Engineer: An aromatic ring, a phenylalanine on a strand, marks this site on the transcription elongation factor SPT4, and a nanobody is modelled against it.

The target sequence is: MSSANTAAKLRACLRCNFAQTAREFHTKGCPNCQEILDMQGSQERVADFTTSNFDGLICMLQPEQSWVAKWQRIEKRIPGLYAVKVVGRLPEGYE

The starting nanobody is: QLQLVESGGGLVQPGGSLRLSCEASGFTLSANYMAWYRQAPGKQRELVAFIQSEYLGLYADSVKGRFTISRDNAKNTVYLQMNSLRPEDTAIYYCAKTTGRWSGGRDAYWGKGTPVTVSS

A model of the two together, with the target as the first chain:
């Protein structure tokens, strides 16, 4: 498997940095933000609320114990693959 | 209503293999995030494996290279293939539907667990 963010065409959630493909965001939504961003089933919202403009990936299996997760205030998020740095901003009203 | 039923645990010799199964009802696996956790006697429950997509599983360092998480969407079932088992793998293994919500991330939904004992 080549670089995960390049070969798999990963996108990062603009709100929580969770990283997966656009198809996965469409099928499952964002696991942390579905109640707010409502991406499941909406290609338009996936495009609006995710970005391919990110750098770095980190696997967070125990977010509540990770100093990186605490530092980035994401320690209450599910385990998974996360972008370290995301460039872009949420549309107003979705923070 | 949601239900997760684990099976496939048991007693096995060191170096052996087991395949755990977790059948889900009341929701669709492919639209959800699934994981396996374990809890050894006297220890806190720990994440073992997380399946983010049908092609991406994430693993605790202690099991990496030995355990494989997978799923069969047609059977609505998640699996944990456990190879090269060690006594330190002895625990109750739990299937979990892991859901987070914005900032208020909440409990995973848990199965009842299936015990695994690795003993010489």
């Amino acid at each position: 498997m080549s670089s995960a963010n390049t070969a798999a065409k990963l996108r990062a959630c603009l709100r929580c940095n969770f990283a997966q493909t656009a198809r996965e965001f469409h099928t499952k939504g964002c696991p942390n933000c579905q109640e707010i961003l409502d991406m499941q089933g909406s290609q338009e919202r996936v495009a609006d609320f995710t970005t391919s403009n990110f750098d770095g990936l980190i696997c967070m299996l125990q977010p509540e114990q990770s100093w990186v997760a605490k530092w980035q205030r994401i320690e209450k998020r599910i385990p998974g693959l996360y972008a370290v740095k995301v460039v872009g901003r949420l549309p107003e009203g979705y923070e | 209503q949601l239900q997760l039923v684990e099976s496939g645990g048991g007693l096995v010799q060191p170096g052996g293999s087991l395949r755990l199964s977790c059948e889900a009802s009341g929701f669709t696996l492919s639209a959800n995030y699934m994981a396996w956790y374990r809890q050894a006697p006297g220890k806190q429950r720990e994440l073992v494996a997380f399946i983010q997509s049908e092609y991406l599983g994430l693993y605790a360092d202690s099991v990496k290279g030995r355990f494989t998480i997978s799923r069969d969407n047609a059977k609505n079932t998640v699996y944990l293939q456990m190879n090269s088992l060690r006594p330190e793998d002895t625990a109750i293994y739990y299937c979990a539907k892991t859901t987070g919500r914005w900032s208020g991330g909440r409990d995973a939904y848990w199965g009842k667990g299936t015990p695994v004992t690795v003993s010489s």

Numbering runs sequentially along each chain, with no antibody scheme. How do the two meet?

Analyst: The structures and binding outcomes are all computational estimates, and none has been measured. The binder's Tyr33, in CDR1, lies against target Phe18, Lys28, Pro31 and Ile78, while Gln52 in CDR2 hydrogen-bonds to the target's backbone. Binder Leu47, Phe50 and Leu58 together cover target Leu61 and the stretch from Ile78 to Gly80.

Engineer: What does A31L do in the binder's CDR1?

Analyst: It is predicted to be tolerated, with no gain, so the starting design stays. Ala31 only grazes target Thr27, Lys28 and Gln40. The longer leucine settles against Thr27, on a helix, but that added contact makes no evident difference here.

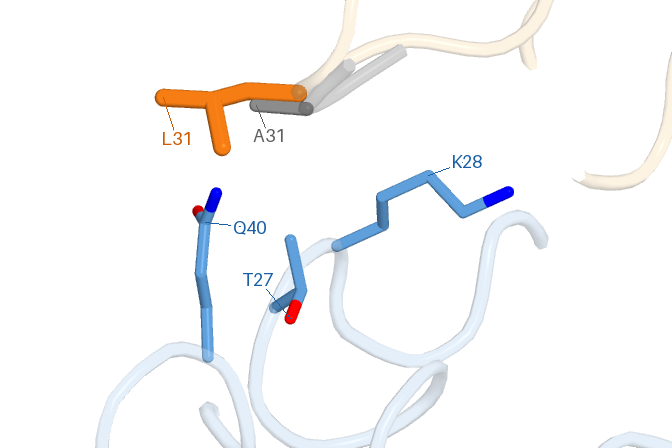
A31L beside target Thr27, Lys28 and Gln40, with the old side chain gray, the new one orange and the target's residues blue. The close-ups each come from a single predicted structure, whose polar contacts are dashed; the text goes by what most predictions agree on, which may be fewer bonds.

Engineer: And Q52N, in CDR2?

Analyst: That is predicted to impair binding severely, and it is dropped. Gln52 rests on target Phe18 and hydrogen-bonds to the backbone of Ala19 and Leu81, while its own backbone bonds to Lys28. The mutant cannot be placed reliably. Asparagine has the same amide but is one carbon shorter, so it probably cannot reach those strands.

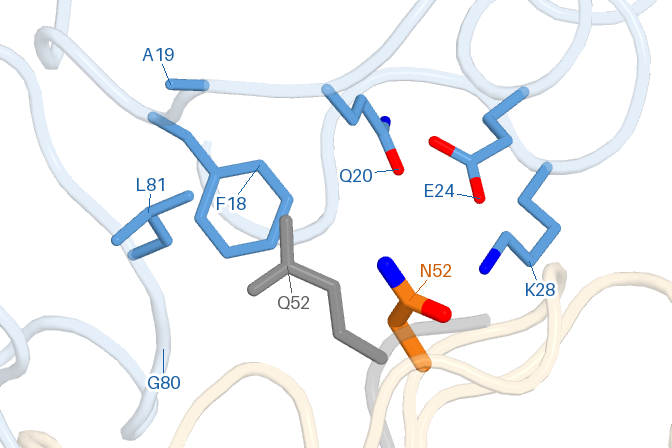
Q52N laid onto the earlier pose, near target Phe18, Ala19, Lys28 and Leu81.

Engineer: How does W102Y fare in CDR3?

Analyst: It comes out level in the prediction and is not kept. Tryptophan just brushes target Asn32, whereas tyrosine lies against Arg15 and forms a bond between its backbone and that of Asn32. Extra contacts need not mean a better interface.

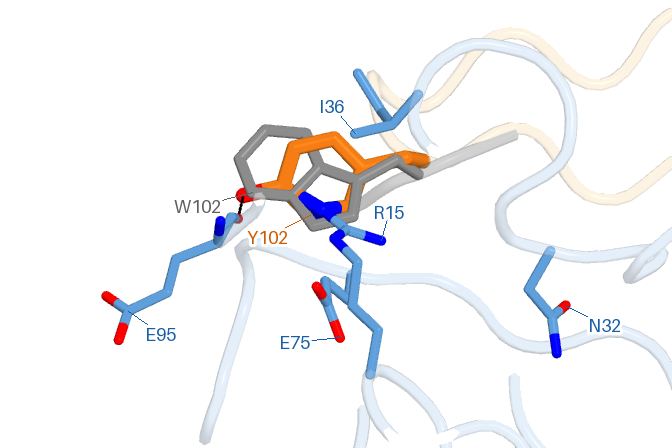
W102Y with target Arg15, Asn32 and Ile36.

Engineer: What about Q52H together with W102V?

Analyst: The pair is predicted to be tolerated, leaving the starting design in place. Histidine preserves glutamine's hydrogen bonds and its contact with target Phe18, and adds packing against Gly80 and Leu81. Its polar ring plausibly supplies the reach that asparagine lacks. Val102 makes only glancing contacts, and the backbone of binder Glu54 gains a bond to target Glu24.

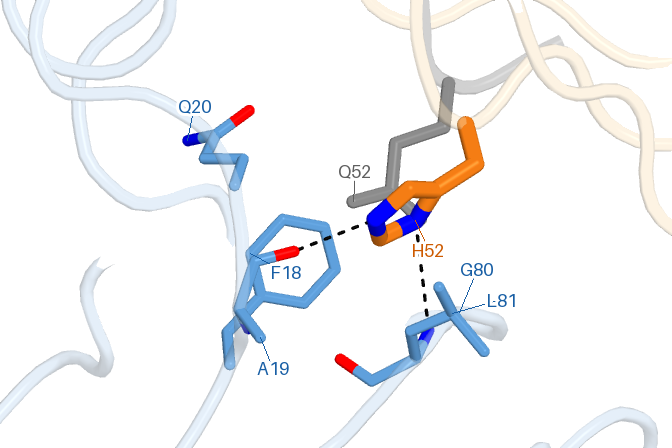
Q52H among target Phe18, Ala19, Gly80 and Leu81.

Engineer: Suppose CDR1 takes a charge, with A31E.

Analyst: Binding is expected to stay about the same, so alanine remains. Glutamate might in principle pair with target Lys28, but it merely skims that residue, Thr27 and Gln40, as alanine does.

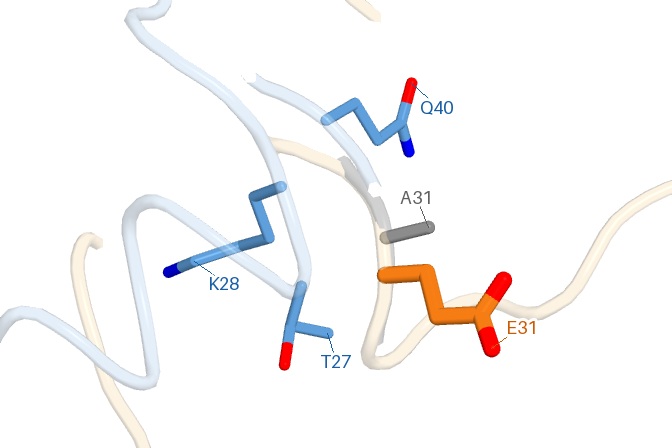
A31E near target Thr27, Lys28 and Gln40.

Engineer: What happens with Y59I in CDR2 plus G100L in CDR3?

Analyst: This mutant comes out behind in the prediction and is set aside. Beforehand, Tyr59 has slight contact with target Leu61, and Gly100 bonds backbone to backbone with target Pro31. Afterwards there is no dependable pose. Leucine may crowd a close approach that glycine allows, though the two mutations cannot be separated.

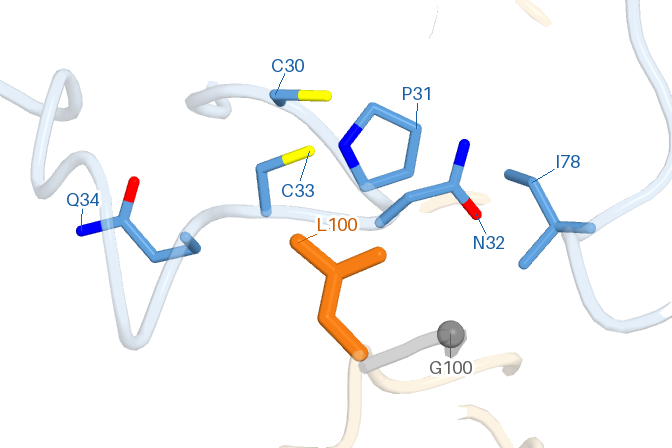
G100L laid onto the earlier pose, near target Pro31, Asn32 and Ile78.

Engineer: And N32W in CDR1 with G100T?

Analyst: It is expected to be a weaker binder, so neither mutation stays. Binder Asn32 only brushes target Lys28, and the mutant's placement is too uncertain to read new contacts. Both mutants lacking Gly100 fall behind, which suggests that the approach to target Pro31 suits glycine, but each carries another change.

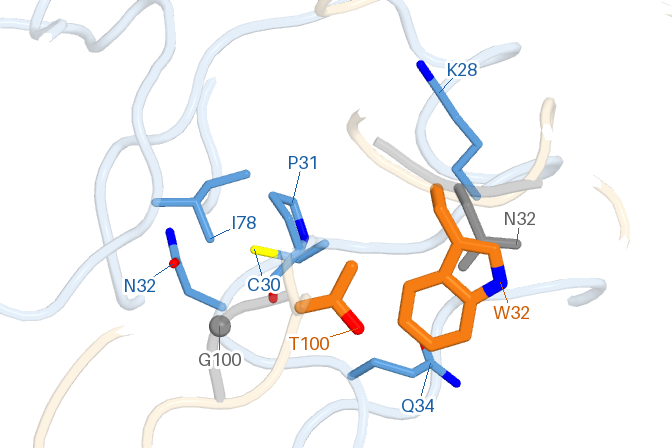
G100T and N32W laid onto the earlier pose, by target Lys28, Pro31 and Ile78.

Engineer: How about T98I and R106P, both in CDR3?

Analyst: Together they are predicted to improve binding, and this becomes the best design so far. Thr98 hardly reaches target Ile78, while isoleucine packs against it. Arg106 has no lasting contact, while proline rests on target Lys76 and Ile78. Nonpolar side chains seem to suit this loop, and losing a positive charge near its lysine and arginine may help. Neither mutation can take the credit alone.

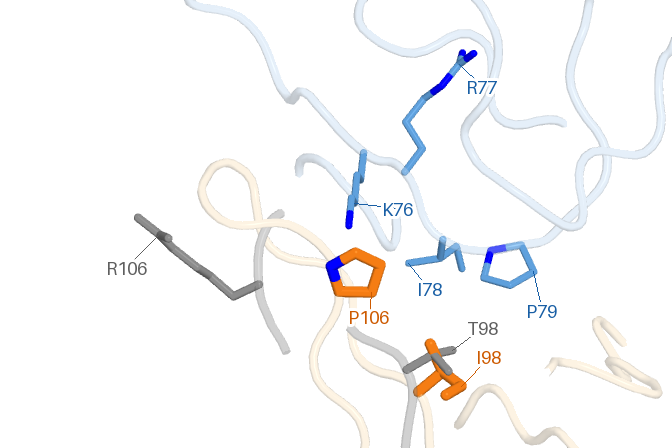
R106P and T98I with target Lys76, Arg77, Ile78 and Pro79.

Engineer: On that design, what do I98F and W102Y do?

Analyst: They are predicted to be neutral overall and are not carried forward. Phe98 keeps target Ile78 and reaches Pro79. In this background Trp102 lies against target Arg15 and Ile36, whereas tyrosine only grazes Glu75 and Arg77. Binder Pro106 also loses target Lys76, so gains and losses may cancel.

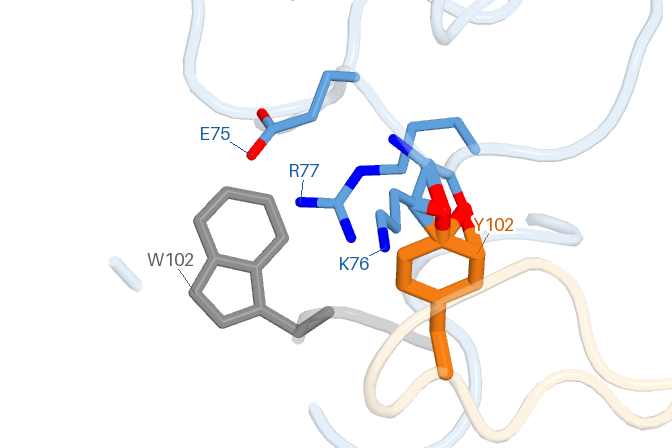
W102Y near target Glu75, Lys76 and Arg77, with the old binder laid onto the new pose.

Engineer: What of Y33G in CDR1 with S53N in CDR2?

Analyst: That comes out far behind in the prediction and is discarded. Tyr33 spans target Phe18, Lys28, Pro31 and Ile78 and hydrogen-bonds to Gln20, while Ser53 scarcely meets target Glu24. No trustworthy pose emerges for the mutant. Glycine leaves nothing to fill the ring's space, making it the likelier cause.

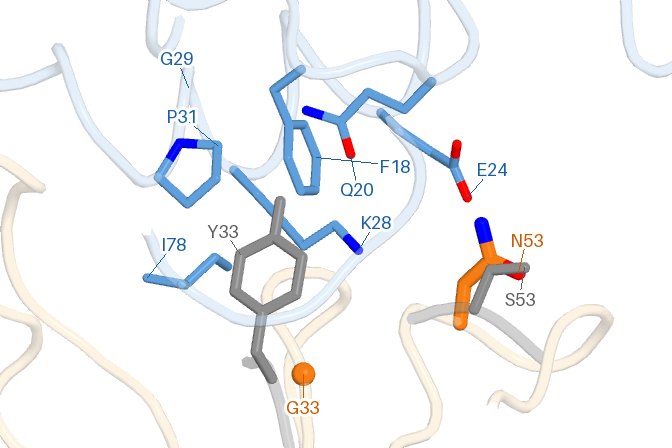
Y33G and S53N laid onto the earlier pose, among target Phe18, Gln20, Glu24, Pro31 and Ile78.

Engineer: And A31L combined with Y55S in CDR2?

Analyst: This pair is predicted to be advantageous, and both join the best design so far. The contacts do not explain why. Leu31 adds only a light touch on target Thr27 to the one on Lys28, and position 55 has no steady partner as either residue. A31L alone is neutral in the starting design, so the gain could reflect Y55S, the combination or the changed background.

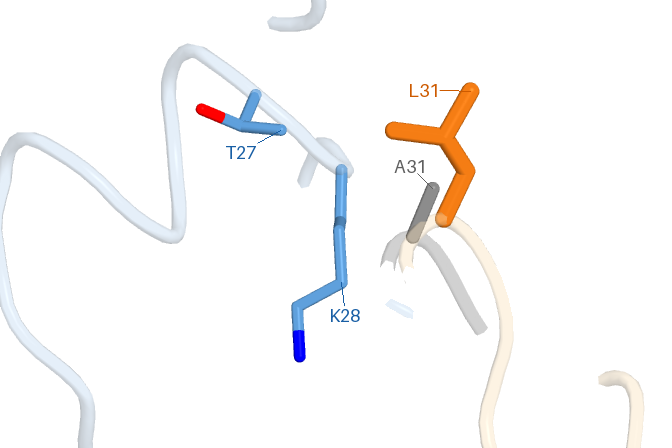
A31L next to target Thr27 and Lys28.

Engineer: What do R101K and G105Y do in CDR3?

Analyst: Predicted binding is essentially unchanged, and they are not adopted. Arg101's salt bridge to target Glu35 gives way to a bond from the lysine's backbone to target Arg77. Tyr105 packs against target Glu64 and Lys76, where glycine only skims Lys76. Meanwhile binder Leu58 loses target Leu61, and Trp102 loses its backbone bond to Glu35. It looks like an even trade.

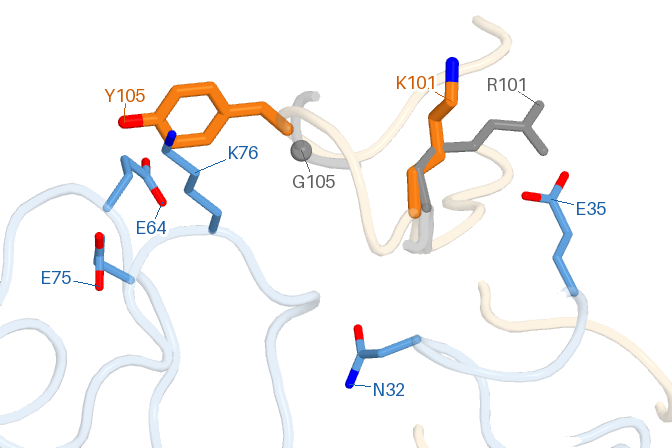
R101K and G105Y with target Glu35, Glu64 and Lys76.

Engineer: How does Y33N with Q52N compare?

Analyst: It is expected to be a far weaker binder and is dropped. Both original residues lean on target Phe18 and hydrogen-bond to the strands around it, and without them the nanobody has no reliable placement. Q52N is very damaging by itself in the earlier prediction, so this says little about Y33N separately.

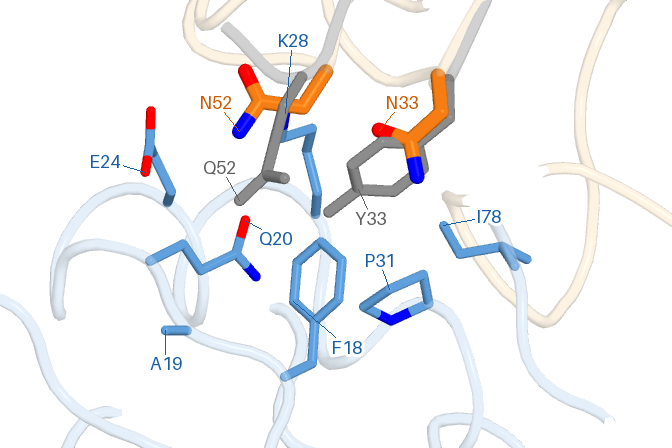
Y33N and Q52N laid onto the earlier pose, around target Phe18, Ala19, Gln20 and Lys28.

Engineer: And Y33V with L56H in CDR2?

Analyst: Those are predicted to be severely damaging, and neither is kept. Valine is hydrophobic, but probably too short to bridge target Phe18, Pro31 and Ile78, and it has no hydroxyl for Gln20. Histidine also puts a polar ring where Leu56 meets target Leu81. With no credible pose for the mutant, either explanation remains an inference.

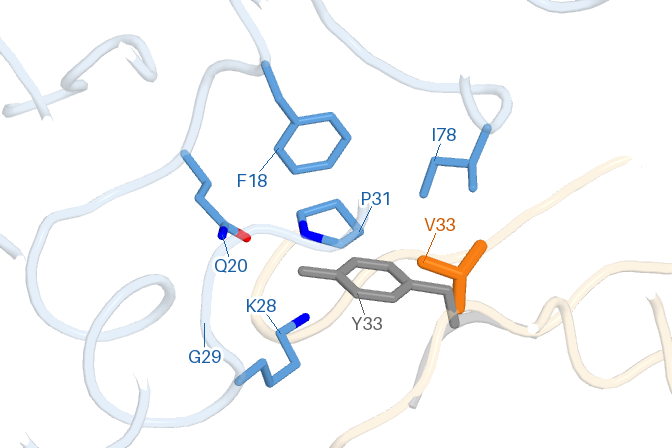
Y33V laid onto the earlier pose, among target Phe18, Gln20, Pro31 and Ile78.

Engineer: What about F50I in CDR2 with R101N in CDR3?

Analyst: The combination is predicted to impair binding, so it is left out. Phe50 covers target Ile78, Pro79 and Gly80, while isoleucine retains only Pro79. Asn101 gives up the salt bridge to target Glu35 and just brushes Lys76. Binder Gln52, Leu56 and Trp102 also lose contacts with target Lys28, Leu81 and Glu35 respectively, suggesting a wider loosening.

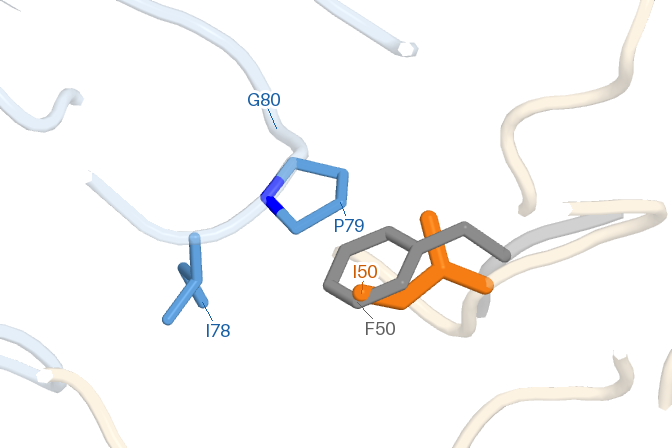
F50I facing target Ile78, Pro79 and Gly80.

Engineer: What follows from T99S with W102Y in CDR3?

Analyst: They are predicted to be tolerated, without displacing the best design so far. Position 99 touches the target only lightly either way. Tyr102 keeps tryptophan's packing on target Ile36 and its backbone bond to Glu35, and adds packing against Arg15 and Glu35. Either aromatic seems adequate here.

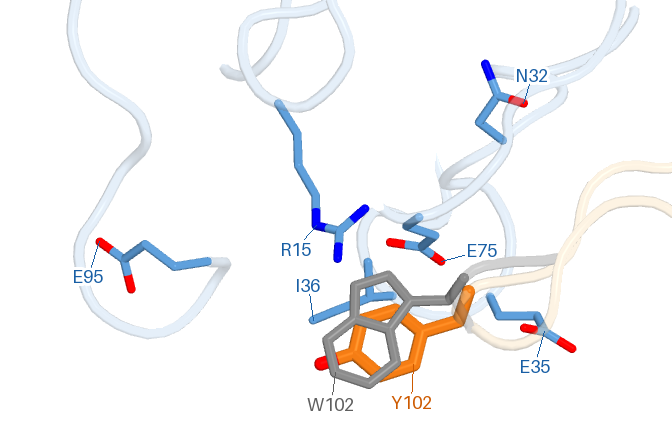
W102Y alongside target Arg15, Glu35 and Ile36.

Engineer: And S30Y in CDR1 with F50L?

Analyst: This mutant falls behind in the prediction and is not retained. Position 30 grazes target Lys28 as either residue, while Leu50 holds target Pro79 but loses Ile78 and Gly80. Binder Leu31 gains packing on target Thr27, and Tyr33 a bond to the backbone of target Gly29, apparently without compensating. Leucine and isoleucine shed the same contacts, which points to a preference for a flat ring at 50, though neither change appears alone.

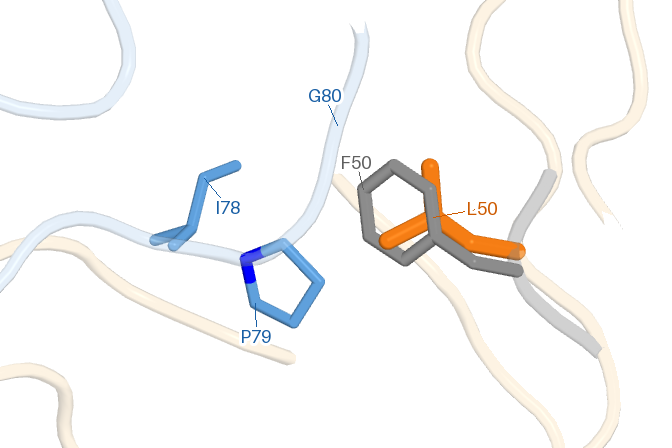
F50L facing target Ile78, Pro79 and Gly80.

Engineer: What does L29F do in CDR1?

Analyst: It comes out ahead in the prediction and becomes the best design so far. Neither leucine nor phenylalanine makes steady contact with the target, so the contacts offer no explanation. The larger ring might support CDR1 from within, but that is conjecture.

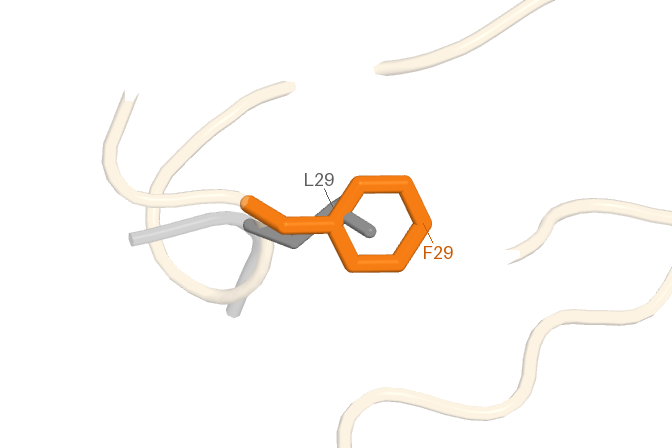
L29F, with no target residue close enough to be drawn.

Engineer: How about Y59L in CDR2 with I98Y in CDR3?

Analyst: They are predicted to be damaging and are not taken up. Position 59 still only skims target Leu61. Tyr98 keeps target Ile78 and adds Pro79, but binder Trp102 loses its packing on target Glu35. Phenylalanine at 98 is tolerated in an earlier pair, so size alone is an unlikely cause. The hydroxyl could be responsible, or the loss of Tyr59, which is also replaced in another mutant that falls behind.

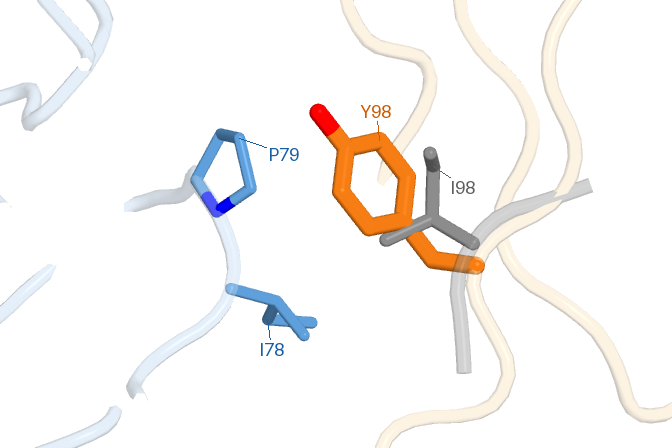
I98Y with target Ile78 and Pro79.

Engineer: Which design is best overall?

Analyst: The one carrying L29F, A31L, Y55S, T98I and R106P. It is expected to be a far stronger binder than the start, and its interface is modelled with confidence.

Its sequence is: QLQLVESGGGLVQPGGSLRLSCEASGFTFSLNYMAWYRQAPGKQRELVAFIQSESLGLYADSVKGRFTISRDNAKNTVYLQMNSLRPEDTAIYYCAKITGRWSGGPDAYWGKGTPVTVSS

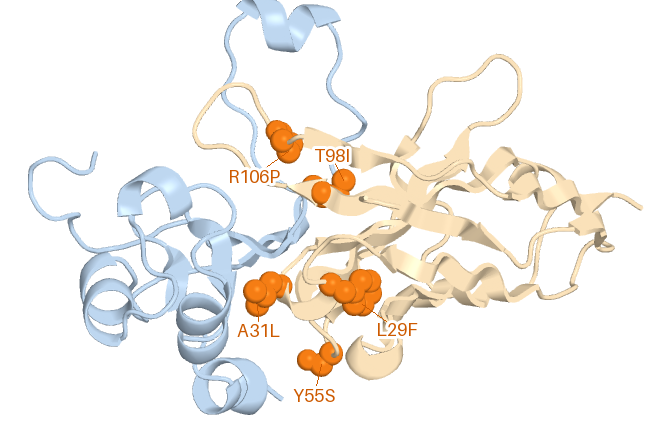
The whole final complex, with the target pale blue, the binder pale orange and the side chains that differ from the start as orange spheres.

Engineer: So what does this target want from a binder?

Analyst: Around target Phe18, the predictions favor tyrosine at binder position 33, and a polar side chain at 52 long enough to reach the backbone of target Ala19 and Leu81. Glutamine or histidine serves there.

They also favor broad hydrophobic cover of target Leu61 and the stretch from Lys76 to Leu81. The binder supplies it with a ring at 50, leucines at 47, 56 and 58, and the pair Ile98 and Pro106. Binder Trp102 meets target Arg15, Glu35 and Ile36, but that position accepts substitutes, as does 31. Phe29 is favored without any steady target contact, and Ser55 in company with Leu31.

The predictions argue against shortening 52 to asparagine. On the evidence of paired mutations, they also discourage small residues at 33, aliphatic replacements for Phe50, larger residues in place of Gly100, and combining Tyr98 with the loss of Tyr59.